Designing an antibody Fv against a Bradyrhizobium transposase domain

The target is a transposase InsH N-terminal domain-containing protein from Bradyrhizobium. The binder is an antibody Fv, made of heavy-chain and light-chain variable domains.

Target sequence: MVRQGLCHEPLLQAISDFLDDQKDIIDQVRGDLTRGLKKAETGRSGLTPQQVLRSLVLMRVKNWNYRELRERIADGCTLRQFTDFYCLPVSRHDAFHRGFNRLTPERLKEINDLVVRAAVELGLEDG

Starting design: VH: EVQLVESGGGLIQPGGSLRLSCAASGLTYYNPPMSWVRQAPGKGLEWVSVIQLFDKTQYADSVKGRFTISRDNSKNTLYLQMNSLRAEDTAVYYCARDDGESYSWGQGTLVTVSS VL: DIQMTQSPSSLSASVGDRVTITCQASQDIDDYLNWYQQKPGKAPKLLIYDATNLQTGVPSRFSGSGSGTDFTFTISSLQPEDIATYYCQQLYDTPYTFGQGTRLEIK

Predicted starting complex, target first:
Amino acid sequence: MVRQGLCHEPLLQAISDFLDDQKDIIDQVRGDLTRGLKKAETGRSGLTPQQVLRSLVLMRVKNWNYRELRERIADGCTLRQFTDFYCLPVSRHDAFHRGFNRLTPERLKEINDLVVRAAVELGLEDG
Amino acid sequence: EVQLVESGGGLIQPGGSLRLSCAASGLTYYNPPMSWVRQAPGKGLEWVSVIQLFDKTQYADSVKGRFTISRDNSKNTLYLQMNSLRAEDTAVYYCARDDGESYSWGQGTLVTVSS
Amino acid sequence: DIQMTQSPSSLSASVGDRVTITCQASQDIDDYLNWYQQKPGKAPKLLIYDATNLQTGVPSRFSGSGSGTDFTFTISSLQPEDIATYYCQQLYDTPYTFGQGTRLEIK
């Protein structure tokens, strides 16, 4: 059961459906998050690639700052499902900072373009 | 680690304009929140402006409409365009960068606004 | 705007003393508060983030506590190199205001 509660968020539902089919984007995000790290020598910290990607998309869609993003994900099942947190503890804002700061400008543009395209297909304007 | 170097400060008359730059060097992550903070001589720290992801910007009321924060991610450089300068804008201007693992400050650049 | 009131404005203490500085926010800011050290002629340096977390590389004699509106910064055993001005800053909401600073001197 992936993300059943998105029926009241049509833009997020559309993006979620797209991301569920897109292994390349997740692999690219994973590459950004692991660049320059040695798995055996560095502690794992922060968000998974799915959590990073989906939380960034959510931040862009809702135009939230880091504090708002974390609080809104923590408060609701729908956003926990979208961001791949489900029932797990929601990370502190600094983990979002670290994850987002590792993404390349090309990744950020790709994610922004995805949000814009989904909004156009739904007849919405991107902000 | 990451080093921040400000430049562009100097002496200017009231009503004038200056553009400050803050160059980041070393291994950096992309698109961290970056800020300008100023300190008038003998005074405390005052937050001026921030630029965040997707180039969202916010300003202190005292500079809103006169100052513009921007950045060029391809050059890892933050800018502050300061217009309609006033005597009370005299300060050392620091840039600061929050990459989630550290909070780095530059050494500052002095702006003096005097007749 | 969130006002940050820092106490005391200045403080003199002897090497080895326990030093306490407080910062009070005009509204609940949860734990979105940083503490900085600024030595004369230098840029500020982050010591404590999110009210209680010691920044990497900062000596363990520095600590922070509190949440909501009342925050405390402590140096457990003052050293000569701790001469500086100390600032708190809230990062809950813009403008991200600083306290007015505490100048610390060694007797």
């Amino acid at each position: 059961m992936v993300r059943q509660g998105l029926c009241h968020e049509p833009l997020l539902q559309a993006i979620s459906d797209f991301l569920d089919d897109q292994k390349d984007i997740i692999d690219q995000v994973r590459g950004d998050l692991t660049r320059g790290l040695k798995k055996a020598e560095t502690g794992r910290s922060g968000l998974t690639p799915q959590q990073v990607l989906r939380s960034l998309v959510l931040m862009r869609v809702k135009n939230w700052n880091y504090r708002e993003l974390r609080e809104r994900i923590a408060d609701g099942c729908t956003l926990r499902q979208f961001t791949d947190f489900y029932c797990l503890p929601v990370s502190r804002h600094d983990a979002f900072h670290r994850g987002f700061n590792r993404l390349t400008p090309e990744r950020l543009k790709e994610i922004n373009d995805l949000v814009v395209r989904a909004a156009v297909e739904l007849g919405l304007e991107d902000g | 680690e990451v080093q921040l170097v400000e430049s562009g400060g100097g002496l200017i008359q009231p009503g004038g304009s200056l553009r400050l730059s803050c160059a980041a060097s070393g291994l950096t992550y992309y698109n961290p929140p970056m800020s300008w903070v100023r300190q008038a001589p003998g005074k405390g720290l005052e937050w001026v402006s921030v630029i965040q992801l997707f180039d969202k910007t916010q300003y202190a009321d005292s500079v809103k409409g006169r100052f513009t924060i921007s950045r060029d991610n391809s050059k890892n450089t933050l800018y502050l365009q300061m217009n309609s300068l006033r005597a009370e804008d005299t300060a050392v201007y620091y840039c600061a960068r929050d990459d989630g693992e550290s909070y780095s400050w530059g050494q500052g650049t002095l702006v003096t606004v005097s007749s | 705007d969130i006002q940050m009131t820092q106490s005391p404005s200045s403080l003199s203490a002897s090497v080895g003393d326990r030093v306490t500085i407080t910062c009070q926010a005009s509204q609940d800011i949860d734990d979105y508060l940083n503490w900085y050290q600024q030595k004369p002629g230098k840029a500020p340096k982050l010591l404590i983030y999110d009210a209680t977390n010691l920044q990497t590389g900062v000596p363990s004699r520095f600590s922070g506590s509190g949440s909501g509106t009342d925050f405390t910064f402590t140096i457990s055993s003052l050293q000569p190199e701790d001469i500086a001005t100390y600032y708190c800053q809230q990062l809950y909401d813009t403008p991200y205001t600083f306290g007015q600073g505490t100048r610390l001197e060694i007797k």

The site is mostly helical. It includes hydrophobic residues such as target L56, M59 and L108, a loop spanning N63 to N65, and charged residues such as R67, E68, R92 and D94. Residues are numbered sequentially along each chain, not by an antibody scheme.

Nothing here is measured in a lab: both the structures and the effect of each change are computed. Each candidate is built on and compared with the baseline, the best design up to that point.

1. If only gains in binding count, does heavy-chain P33R with F54G qualify? Result: It doesn't; predicted binding goes down. In the baseline, heavy-chain P33 just grazes target Y66, H97 and N101, while heavy-chain F54 rests against target L56, R60 and N112. The candidate cannot be placed reliably, so its contacts are unknown. Glycine removes a whole ring, and arginine puts a long, charged side chain where a compact proline sat. Either could be responsible.

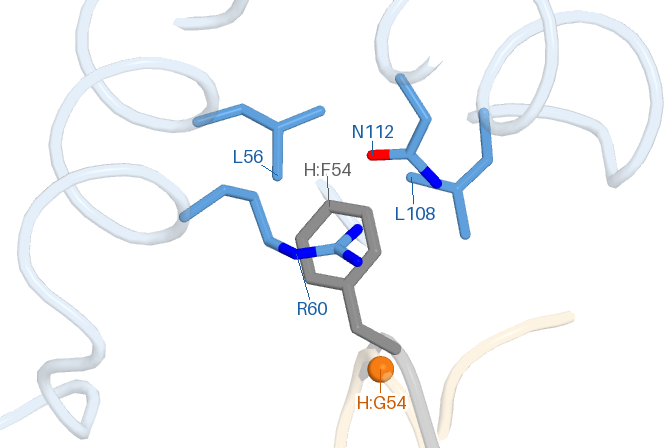
Heavy-chain F54G near target L56, R60, L108 and N112, with the old side chain in gray, the new one in orange and target residues in blue. Throughout, dashed lines are the polar contacts of just the one model drawn; the text goes by what most predictions agree on, which may be fewer bonds.

2. Does heavy-chain Q58E with light-chain Y32E hurt or help binding? Result: It hurts, by prediction. Heavy-chain Q58 has no consistent contact with the target, whereas light-chain Y32 lies against target R67 and H93. No dependable pose emerges for the candidate. Losing the tyrosine's broad face is a plausible cause, but the two changes are not separated here.

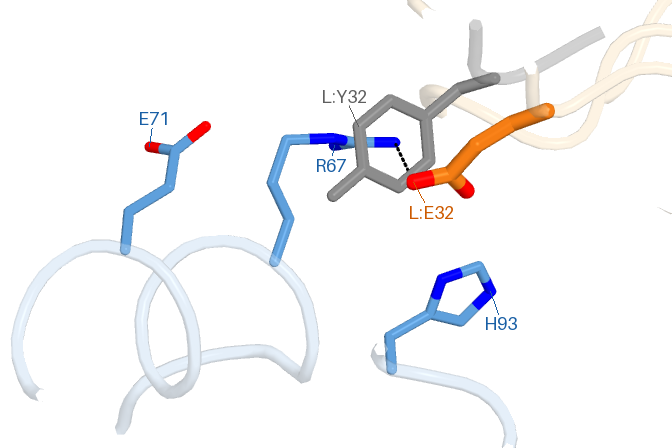
Light-chain Y32E beside target R67, E71 and H93.

3. What is the binding outcome of heavy-chain D55F? Result: Improved binding is predicted, and this candidate becomes the baseline. Neither the aspartate nor the phenylalanine at this CDR-H2 position holds a contact with the target. Elsewhere, heavy-chain L53 now meets target M59, and heavy-chain E101 settles against target D94, although their charges are alike. The benefit may be indirect, perhaps through a shift in how the loop sits, but the contacts do not establish a cause.

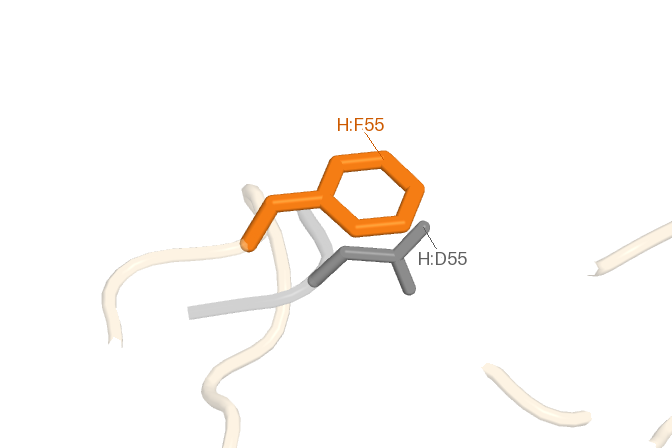
Heavy-chain D55F, with no target residue close enough to be drawn.

4. Does heavy-chain K56R damage binding? Result: It doesn't; modelled binding holds about steady, and the baseline keeps lysine. That lysine lies against target N63 and hydrogen-bonds to its backbone. Arginine stays against N63 and forms a salt bridge with target E68, but lacks the backbone bond. One polar interaction seems to be traded for another of similar worth.

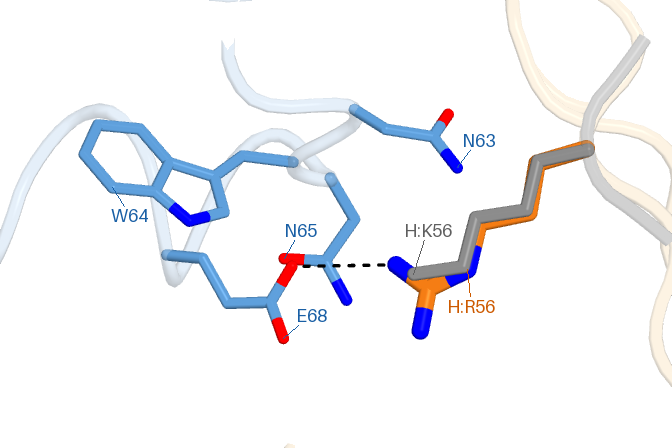
Heavy-chain K56R beside target N63, W64, N65 and E68.

5. Is heavy-chain N31Y with light-chain Y32E deleterious? Result: Yes, strongly so in the prediction. Heavy-chain N31 has no lasting contact in the current baseline, and tyrosine there reaches target P105 and L108. Light-chain E32 still lies against target R67, as the tyrosine did, and hydrogen-bonds to H93 instead of packing on it. Heavy-chain L53 also loses target M59. The new contacts may fail to make up for the lost packing, though neither change can be blamed individually.

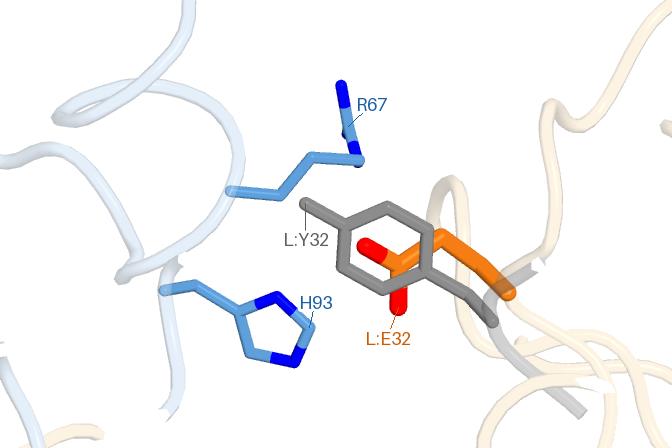
Light-chain Y32E beside target R67 and H93.

6. With heavy-chain F54E, would the complex be more or less stable? Result: It is expected to be less stable. The phenylalanine packs against target L56 and R60, while glutamate keeps hold of neither, despite the arginine's opposite charge. Heavy-chain F55 takes up contact with R60 and heavy-chain Q52 meets target Y66, while heavy-chain E101 leaves target D94. This patch appears to suit a large nonpolar ring, which can cover both leucine and the hydrocarbon stretch of arginine.

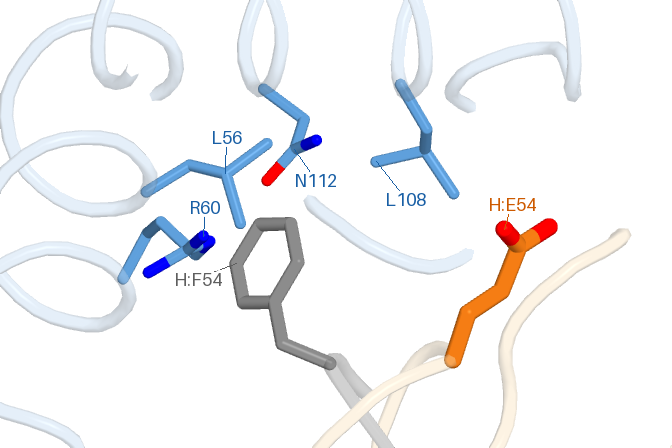
Heavy-chain F54E near target L56, R60, L108 and N112.

7. Does heavy-chain K56H qualify as an improvement? Result: It doesn't; computed binding falls. Histidine still touches and hydrogen-bonds to target N63, but the lysine's bond to the backbone is gone. Histidine is shorter and mostly uncharged, so it may be a poorer match for a spot near acidic target E68, where lysine and arginine both fare better.

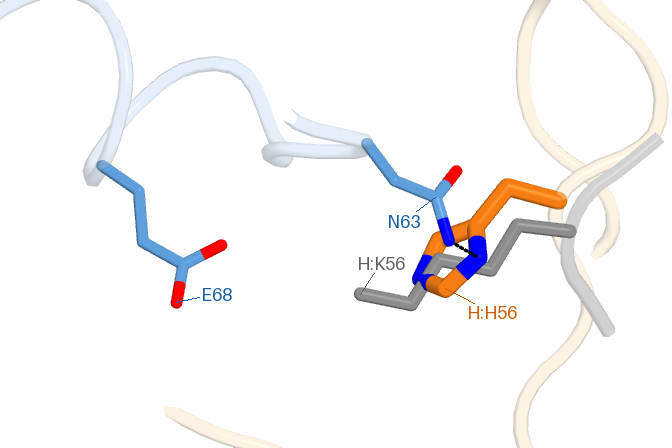
Heavy-chain K56H near target N63 and E68.

8. Does heavy-chain N31M help or hurt? Result: Neither; predicted binding is about the same, and the change is not kept. Asparagine makes no sustained contact, and methionine only brushes target L108. So light a touch probably buries too little nonpolar surface to matter.

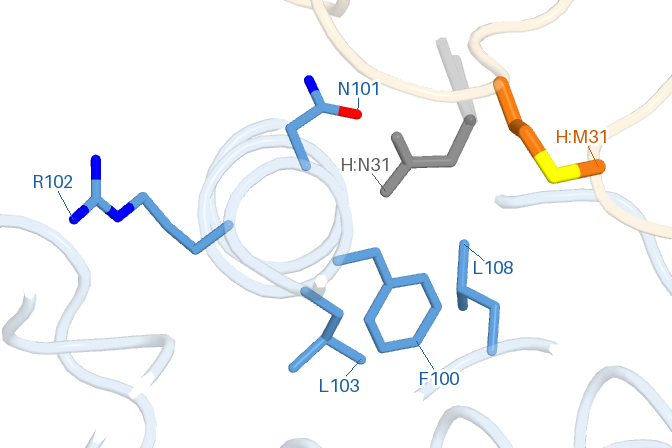
Heavy-chain N31M near target F100, N101, R102, L103 and L108.

9. How does binding fare with heavy-chain N31V and light-chain Y92H together? Result: Modelled binding is impaired. Valine gains packing against target N101 and L108 that the asparagine lacks. Light-chain Y92, however, lies along target R67 and shares a backbone hydrogen bond with it, whereas histidine merely skims target N65. R67 now forms salt bridges with heavy-chain D98 and light-chain D50, and light-chain D30 comes near the similarly charged target E71. Disturbing the fit around R67 is a plausible cost, but neither change is tested alone.

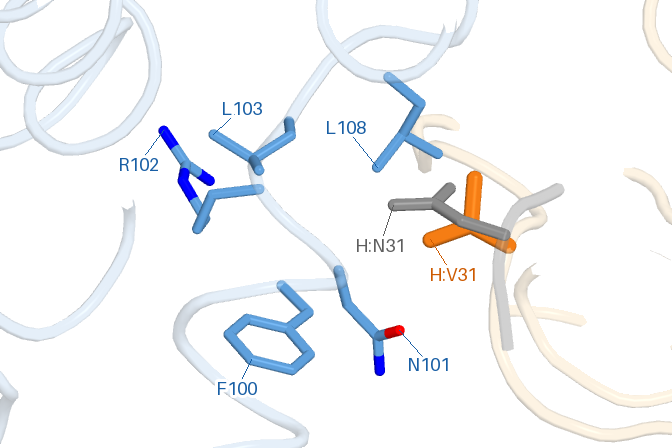
Heavy-chain N31V near target F100, N101, R102, L103 and L108.

10. Does heavy-chain F54G on its own damage binding? Result: It does; predicted binding suffers badly. With no side chain, glycine gives up the packing against target L56 and R60. Heavy-chain F55 moves onto R60, heavy-chain K56 meets target W64, and heavy-chain E101 stops packing against target D94. Since glycine adds no charge, the loss suggests that the ring itself matters and that its neighbours cannot replace it.

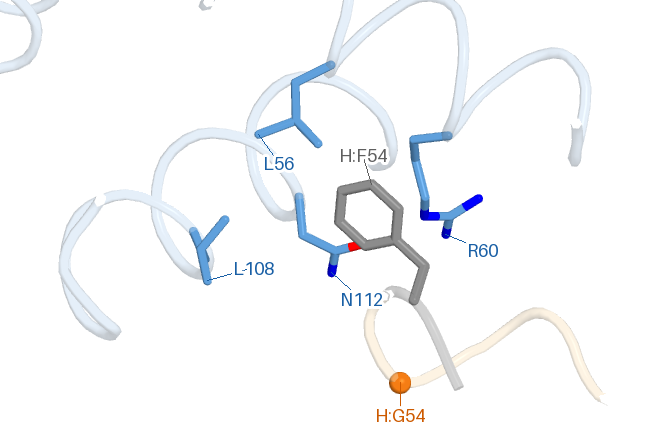
Heavy-chain F54G near target L56, R60, L108 and N112.

11. Is heavy-chain Y30H with F54E deleterious? Result: Yes, the computed loss is large. Heavy-chain Y30 has no regular target contact in the baseline, while F54 covers target L56 and R60. The candidate's position is too uncertain to read new contacts. F54E is already unfavorable alone, and the steeper drop here hints that Y30H adds a cost, which the contacts do not explain.

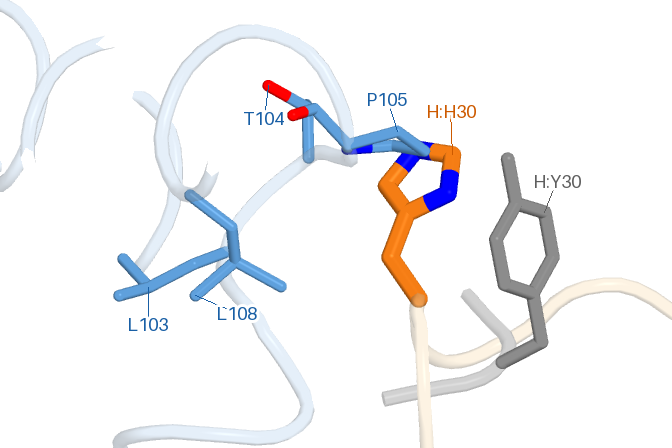
Heavy-chain Y30H laid onto the earlier design's pose, near target L103, T104, P105 and L108.

12. Would heavy-chain K56R with Q58E make the complex more or less stable? Result: More stable, according to the prediction, and both changes enter the baseline. This time arginine keeps the lysine's packing and backbone hydrogen bond at target N63 while adding the salt bridge to E68. Heavy-chain position 58 stays out of steady contact as either glutamine or glutamate. Because K56R alone is neutral, Q58E appears to contribute in this pairing, perhaps by helping to orient the arginine. Whether it helps without the arginine is unknown.

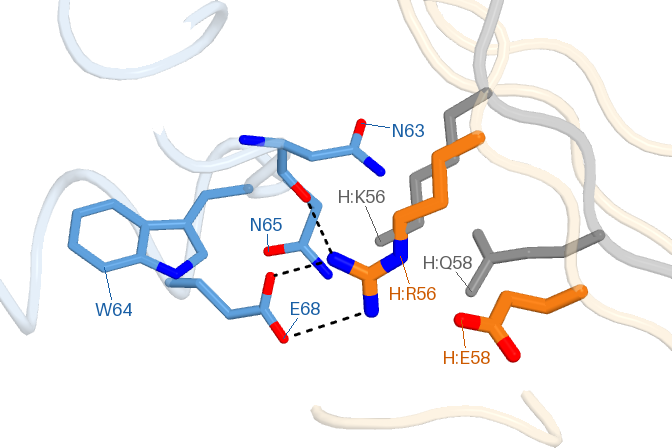
Heavy-chain K56R and Q58E, with target N63, W64, N65 and E68.

13. Does heavy-chain F54D count as a gain? Result: It doesn't; expected binding drops sharply. In the new baseline, the phenylalanine contacts target M59 as well as L56 and R60. With aspartate, no reliable arrangement of the complex is found. A short, charged side chain presumably cannot cover this largely nonpolar patch, consistent with the losses for glutamate and glycine.

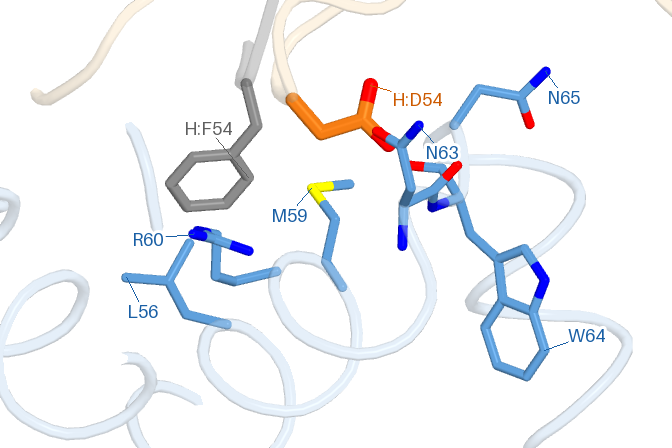
Heavy-chain F54D laid onto the earlier design's pose, near target L56, M59, R60, N63, W64 and N65.

14. Is light-chain Y32D a help or a harm? Result: It harms predicted binding severely. The tyrosine spans target R67 and H93, and the aspartate version has no trustworthy pose. An acid might seem a natural partner for arginine, but it lacks the ring's flat surface and adds negative charge beside light-chain D31. This single change supports the inference that replacing the tyrosine also costs the two candidates carrying Y32E.

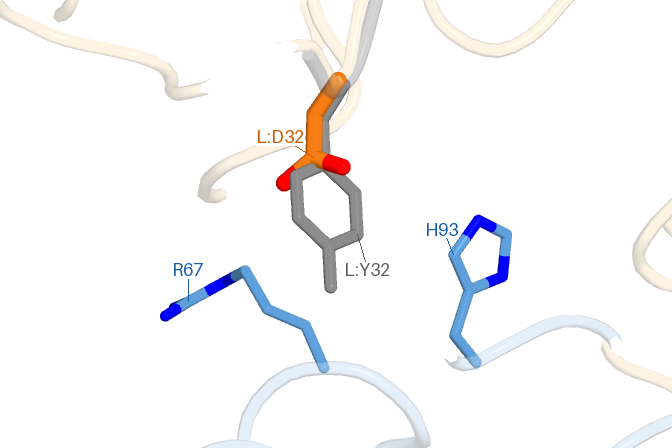
Light-chain Y32D laid onto the earlier design's pose, beside target R67 and H93.

The best design overall is candidate 12, carrying heavy-chain D55F, K56R and Q58E. It is predicted to bind far better than the starting design, though its modelled interface is only moderately certain.

Final design: VH: EVQLVESGGGLIQPGGSLRLSCAASGLTYYNPPMSWVRQAPGKGLEWVSVIQLFFRTEYADSVKGRFTISRDNSKNTLYLQMNSLRAEDTAVYYCARDDGESYSWGQGTLVTVSS VL: DIQMTQSPSSLSASVGDRVTITCQASQDIDDYLNWYQQKPGKAPKLLIYDATNLQTGVPSRFSGSGSGTDFTFTISSLQPEDIATYYCQQLYDTPYTFGQGTRLEIK

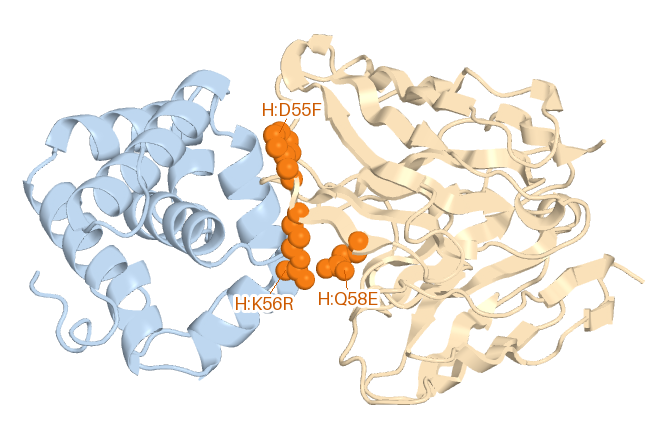
The whole final complex, with the target in pale blue, the binder in pale orange and the side chains that differ from the start as orange spheres.

What does this target want from a binder? The predictions most clearly favor two aromatic side chains: heavy-chain F54 against target L56, M59 and R60, and light-chain Y32 against target R67 and H93. They also favor a long, positive side chain at heavy-chain 56, best as arginine paired with E58, reaching target N63 and E68. Phenylalanine is preferred to aspartate at heavy-chain 55, even without direct contact.

In the final model, light-chain Y92 also holds target R67, and salt bridges join light-chain D31 and D50 to target R92, light-chain D93 to target R67, and heavy-chain E101 to target R98. None of these binder residues is tested on its own.

The predictions argue against acids or glycine at heavy-chain 54, acids at light-chain 32 and histidine at heavy-chain 56. No candidate that adds nonpolar contact at heavy-chain 31 comes out ahead. Above all, they favor keeping the rings that lie against the target's arginines over replacing them with an opposite charge.